A binder for the glutathione transferase of Lingula unguis faced a problem of mixed chemistry: the site set aromatic and aliphatic side chains, which lend themselves to burial, beside charged and polar groups, which need water or a suitable partner. The target had this sequence: MPTYKLYYFNAKGNAEITRLVFAAAGVEYEDIRFKDRDDWLNNYKHLSPTGQCPFLDVDGKKIGQSLAIARLVAREHGLYGESNMDGAMIDQVLYTLDDLTKPLIDWHFEKDEAKKAEKEKKLAEETLPESMQRLDKLLKGNGSKGYFAGNKLSIADLAVFNQCSGLVVKFPKCMDKCKELPAFIDRIKALPKIADWLAKRPQTDF

The starting design was a helical minibinder of 79 residues: SAREIVEELLNAPSSLFQILLNVLEYFGVDLDETEAAIEEMRARVRSSPSAGSPAAESRLLFLAYMDDQVRRMRYRRAR

In silico complex, binder last:
């Protein structure tokens, strides 16, 4: 069994997807969290293969880049599908999630108050509902098995949960037209290993 | 401006952070200006009346996260 050490700030950030993969797999790892900037710079940065975080140590070999790390762990522990087609479907979900970023950024950083209000209305009534419906369609397209790919839990399911579960706080109607996605989010949250991790993980602002 | 982007990230709703994590790369920011903005904001947080509070420490941690994002972008652009 490999010895895993995951290195990141004391935050969810870019490391949480990997922590969710570890939790779902039931795999032990050291969750190393830098106290502050000085702790990172003085004690940990020199260990990173690129001088960046997160990074993962696997039996002394180090790998950076958050999705590379998460995919490595997911592939090793049966959370990346069982076929090449499953892997492609997982990747499709991950890229579909990326499509959410631009419209949210365009809205959040708009300085003209009238334009910002217009963008927010479009997000709430059109853009986010359509994006959630696309995810809902992918979920349904996998034969209503409760997973985005194959017959079991994968990193795609965890990524959707990780990135989308907070959207309803700001945009409460974004999943109103989805048939399966709301129940899916609740189901992932309720998985015993995920629920345990969510309950015991450090509470952080980001 | 880089200053405005850094400040708006610090003020983003926490429920949206997982989607907004890589916004600096999206904007194609000037890395020197962004580093200067991060340093300026760090100084403001450390000199504020609320310095040392849990909220201030969380903001300092988020600024350290942004330092790492700038460092990652420099590495990529140098290739």
């Amino acid at each position: 069994m490999p010895t895993y050490k995951l290195y990141y700030f004391n935050a969810k950030g870019n490391a949480e997807i990997t922590r969710l993969v570890f939790a779902a797999a039931g795999v032990e790892y050291e969750d190393i969290r830098f106290k502050d900037r000085d702790d990172w710079l003085n004690n940990y940065k020199h260990l990173s293969p690129t001088g960046q975080c997160p990074f993962l140590d696997v039996d002394g070999k180090k790998i950076g880049q958050s999705l590379a790390i998460a995919r490595l762990v997911a592939r090793e522990h049966g959370l990346y599908g069982e076929s090449n087609m499953d892997g492609a479907m997982i990747d499709q979900v991950l890229y579909t999630l990326d499509d959410l970023t631009k419209p949210l950024i365009d809205w959040h950083f708009e300085k003209d108050e009238a334009k910002k209000a217009e963008k927010e209305k479009k997000l709430a009534e059109e853009t986010l509902p359509e994006s959630m419906q696309r995810l809902d369609k992918l979920l349904k397209g996998n034969g209503s098995k409760g997973y985005f790919a194959g017959n079991k839990l994968s990193i795609a399911d965890l990524a959707v949960f990780n990135q989308c579960s907070g959207l309803v706080v700001k945009f409460p109607k974004c999943m109103d037209k989805c048939k399966e996605l709301p129940a899916f989010i609740d189901r992932i949250k309720a998985l015993p290993k995920i629920a345990d991790w969510l309950a015991k993980r450090p509470q952080t602002d980001f | 401006s880089a200053r405005e982007i850094v400040e708006e990230l610090l003020n983003a709703p926490s429920s949206l952070f997982q989607i907004l994590l890589n916004v600096l790369e999206y904007f194609g920011v000037d890395l020197d200006e962004t580093e200067a903005a991060i340093e300026e904001m760090r100084a403001r947080v450390r000199s504020s009346p609320s310095a040392g509070s849990p909220a201030a420490e969380s903001r300092l941690l988020f600024l350290a996260y942004m330092d790492d994002q700038v460092r990652r972008m420099r590495y990529r652009r140098a290739r």

Each mutant was compared with the parent sequence, meaning the best design up to that point. All structures and changes in binding were computed predictions, and none was checked by measurement.

The first mutant carried Y65W in helix 4, where the binder's tyrosine had rested against target F9 and F206. It was expected to be a much weaker binder. No reliable bound arrangement emerged, so the cause could only be inferred: the larger indole probably did not fit between the target's aromatic rings.

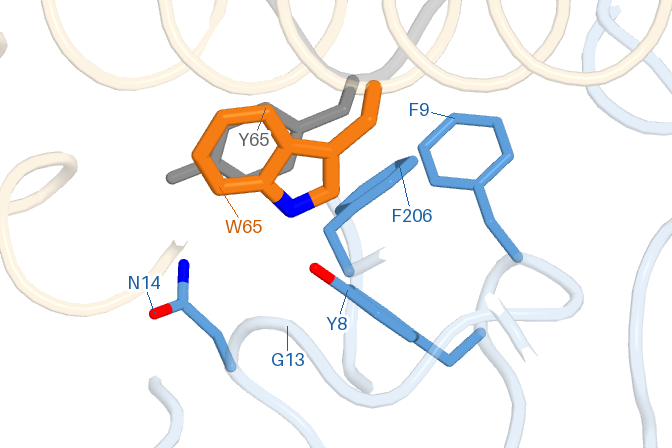
Y65W overlaid on the parent's pose near target Y8, F9 and F206, with the old side chain gray, the new one orange and target residues blue. Only one of the repeated predictions is pictured each time, with dashes for its possible hydrogen bonds; the discussion ignores those that don't recur across predictions.

S15G removed a small helix 2 side chain that had lain against target G166 and V169. The substitution was predicted to be harmless but of no benefit, and serine stayed. Glycine only grazed target G166, L167 and V169, and binder Q18 lost its hydrogen bond to target N162. The serine side chain apparently contributed little.

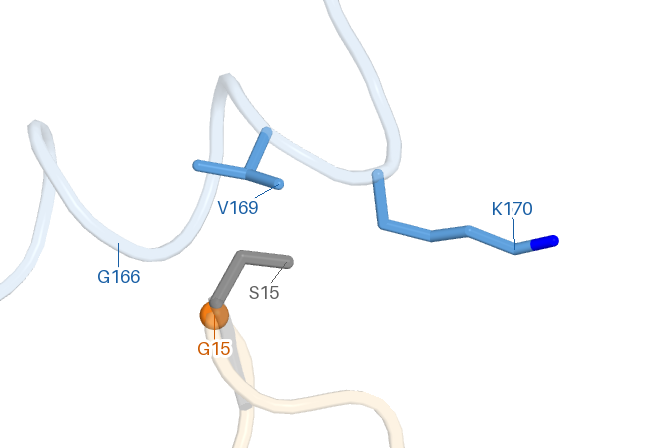
S15G beside target G166, V169 and K170.

In helix 1, E8A replaced a glutamate that had formed a salt bridge with target K111, touched F109 and made a backbone hydrogen bond to H108. The modelled interface improved, and E8A entered the parent sequence. Alanine kept the H108 and F109 contacts, while binder Y26 traded a hydrogen bond to target D106 for packing against T101. The contacts did not clearly explain the gain, though alanine's preference for helices may have outweighed the salt bridge.

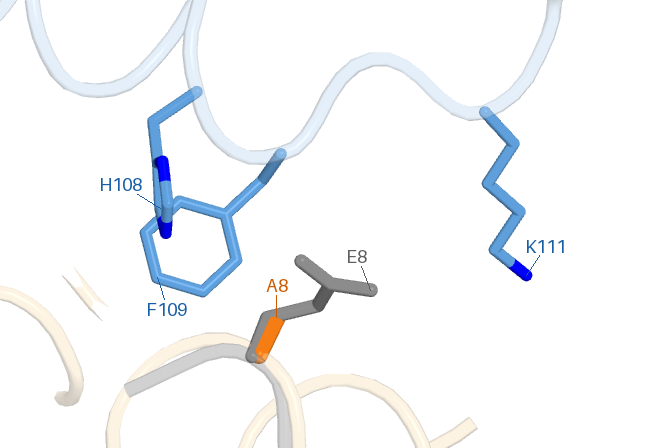
E8A with target H108, F109 and K111.

S15Y put an aromatic ring in place of the serine next to target G166 and V169. This was predicted to diminish binding sharply, and the mutant could not be placed on the target with confidence. Since glycine had been tolerated, the likely problem was a lack of room where the two helices met.

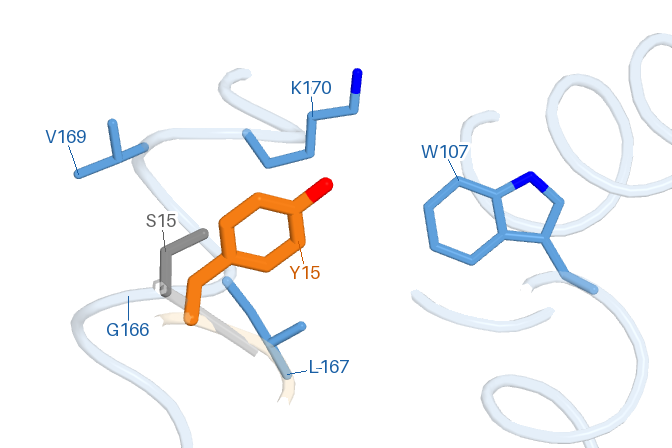
S15Y among target W107, G166, L167, V169 and K170.

Y26S shortened a helix 2 residue that had lain across target T101, K102 and I105. A far weaker binder was expected, and no dependable complex was obtained. Serine retained a hydroxyl but presumably could not cover that stretch of target helix as the ring had.

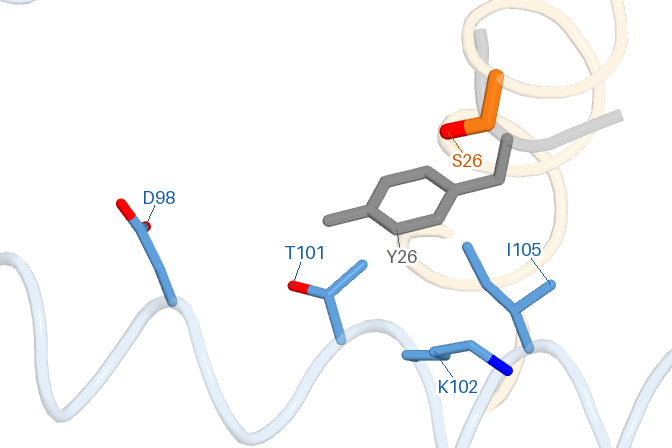
Y26S overlaid on the parent's pose near target T101, K102 and I105.

Q18M changed a helix 2 glutamine that had hydrogen-bonded to target N162 and the G13 backbone while touching N162 and Q163. The substitution was predicted to be very harmful and left the binding mode uncertain. Methionine has similar reach but no amide, so it probably suited these polar surroundings poorly.

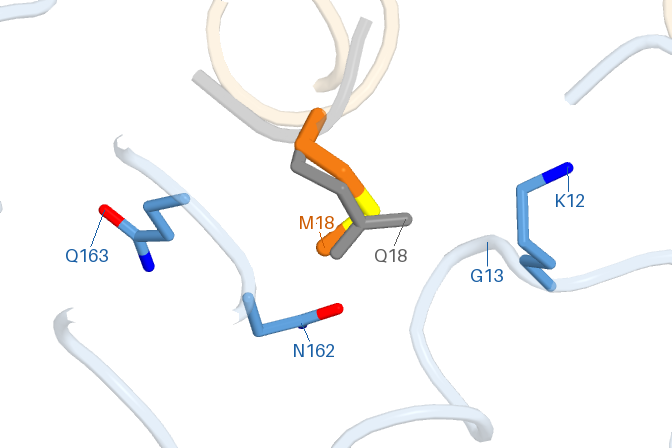
Q18M near target K12, G13, N162 and Q163.

The next mutant, L21H, altered a helix 2 leucine that had sat against target G13 and N14. The modelled interface deteriorated. Histidine merely brushed N14, and binder Y26 lost touch with target T101, although binder L20 reached target H108. A flat, polar ring seemed to fill this spot less well than leucine.

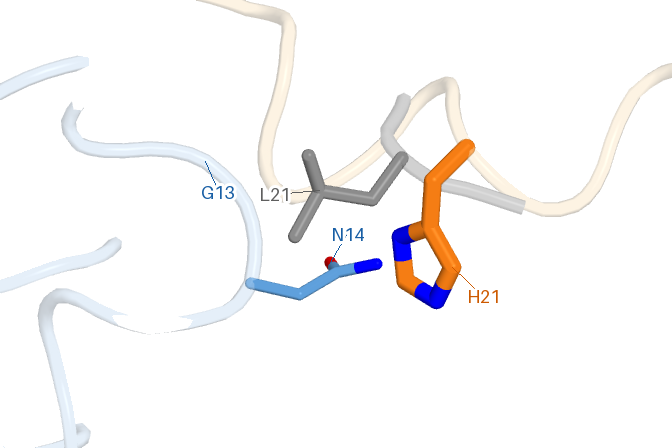
L21H beside target G13 and N14.

Q69D introduced an acid in helix 4, where glutamine had made only glancing contact with target N14. Predicted binding was essentially unchanged, and the parent sequence was retained. Aspartate found no lasting partner, and binder R72 lost a hydrogen bond to target Q65. Position 69 appeared to be peripheral.

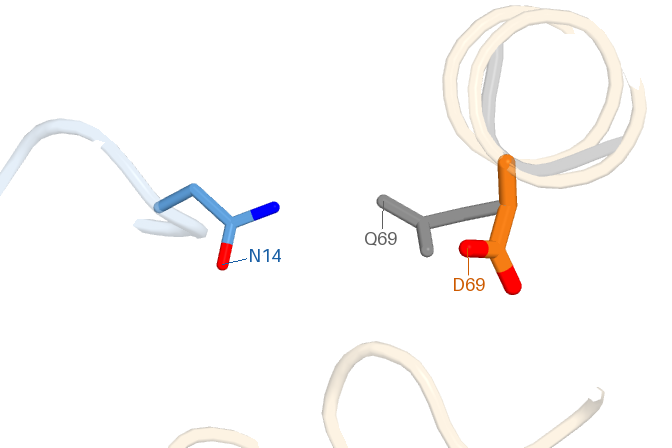
Q69D with target N14.

A64Y enlarged a helix 4 alanine that had nestled against target F9 and R37. It was predicted to diminish binding greatly. No trustworthy complex was available to inspect, but a space suited to a methyl group probably could not take a phenol ring.

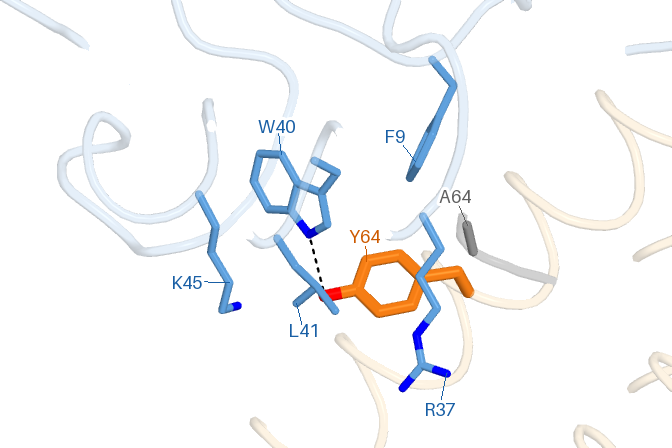
A64Y among target F9, R37, W40 and K45.

F62A removed a helix 4 ring that had leaned on target F206. This mutant was expected to be a stronger binder and became the parent sequence. Alanine still touched F206, binder S14 gained contact with that ring and a hydrogen bond to the target D205 backbone, and binder P13 met target K170. Less bulk may have let the binder settle differently around F206. Binder Q18 lost its hydrogen bonds to target G13 and N162, suggesting that those particular partners were dispensable.

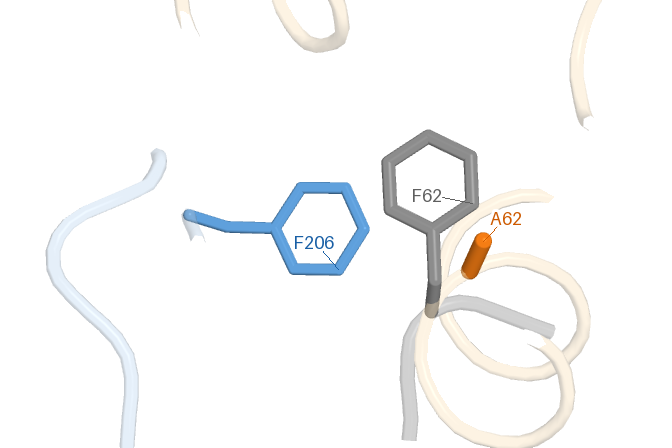
F62A next to target F206.

D67K reversed the charge of a helix 4 aspartate that had formed a salt bridge with target R37. The change was predicted to be severely harmful, with no convincing bound structure. Lysine probably replaced an attraction to the arginine with repulsion.

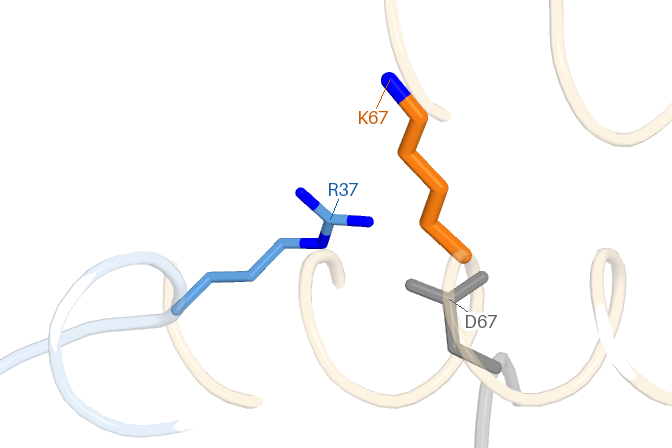
D67K with target R37.

In helix 3, R42K exchanged an arginine that had lain against target R37 despite their shared positive charge. The result was expected to be a weaker binder. Lysine remained near R37 but no longer packed against it. Flat guanidinium groups can stack, so lysine may have kept the electrostatic cost without the compensating contact.

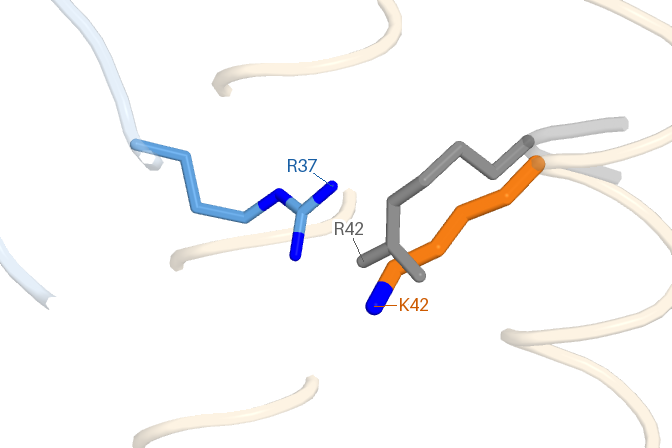
R42K near target R37.

Y65M placed a flexible side chain where tyrosine had by then been touching target Y8, F9 and F206. It was predicted to boost binding greatly and was carried forward. Methionine contacted target F9, A11 and F206, while binder S14, Q18 and I19 gained packing against target D205, N14 and L100, respectively. Together with Y65W, this suggested that the pocket preferred a slim, adaptable hydrophobic group to a broad ring.

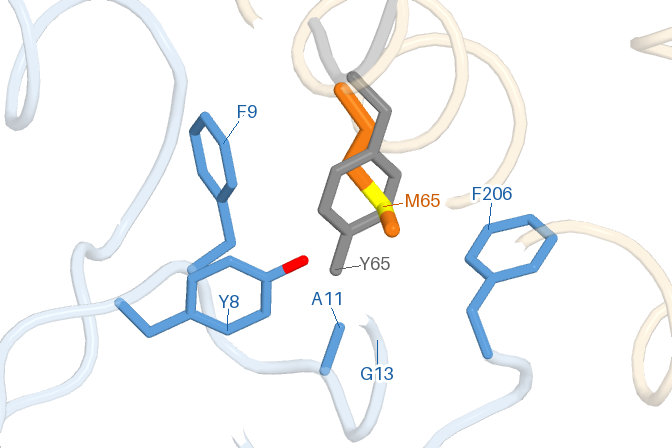
Y65M among target Y8, F9, A11 and F206.

Another mutant combined F27L in helix 2 with R71D and Y75Q in helix 4. Binder F27 had touched target I105, R71 had pressed against the similarly charged target K45, and Y75 had scarcely reached target Q52. The modelled interface improved, and all three substitutions joined the parent sequence.

L27 contacted target I105 and F109, D71 formed a salt bridge with K45 and a hydrogen bond to Q52, and Q75 hydrogen-bonded to Q52 and the T50 backbone. Elsewhere, binder N22 gained a hydrogen bond to target N14, while binder S14 lost its packing against target D205 and F206. Better charge and polar matching was a plausible explanation, but no substitution was tested alone, so none could be credited individually.

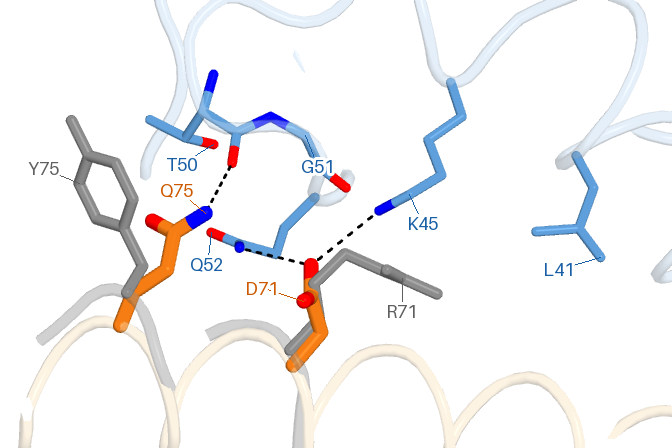
R71D and Y75Q near target K45, T50 and Q52.

S14L replaced a serine at the start of helix 2 that had hydrogen-bonded to the backbone of target D205. The substitution was predicted to be neutral and was not kept. Leucine rested against D205 instead, and that packing perhaps offset the lost hydrogen bond.

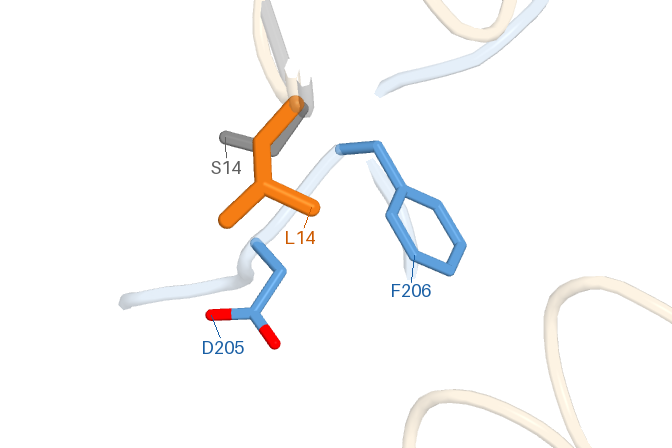
S14L beside target D205 and F206.

The best design carried E8A, F27L, F62A, Y65M, R71D and Y75Q, and was expected to be a much stronger binder than the starting design. Its sequence was: SAREIVEALLNAPSSLFQILLNVLEYLGVDLDETEAAIEEMRARVRSSPSAGSPAAESRLLALAMMDDQVDRMRQRRAR

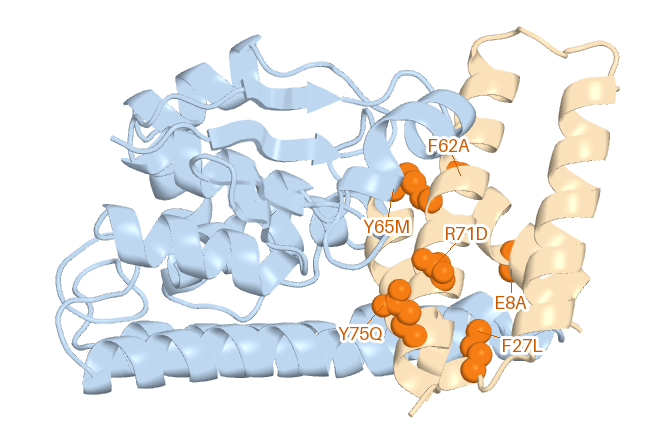
The final complex, with the target pale blue, the binder pale orange and side chains that differ from the start as orange spheres.

Overall, the predictions favored an interface carried mainly by binder helices 2 and 4. On helix 2, L16, L20, V23, Y26 and L27 covered the hydrophobic surface around target L104, I105, W107 and F109, with help from A8 and L9 in helix 1. Binder position 15 did best when small, 18 with an amide, 21 with leucine rather than histidine, and 26 with its ring intact.

On helix 4, the predictions favored alanines at 62 and 64 and a flexible methionine at 65 in the region of target F9 and F206. They also favored an acid at 67 facing target R37, with arginine at binder position 42 nearby. An acid at 71 facing target K45 and an amide at 75 by Q52 were supported only as a set with L27. The changes to avoid were large rings at binder positions 15, 64 and 65, a nonpolar replacement at 18, truncation at 26 and a positive charge at 67.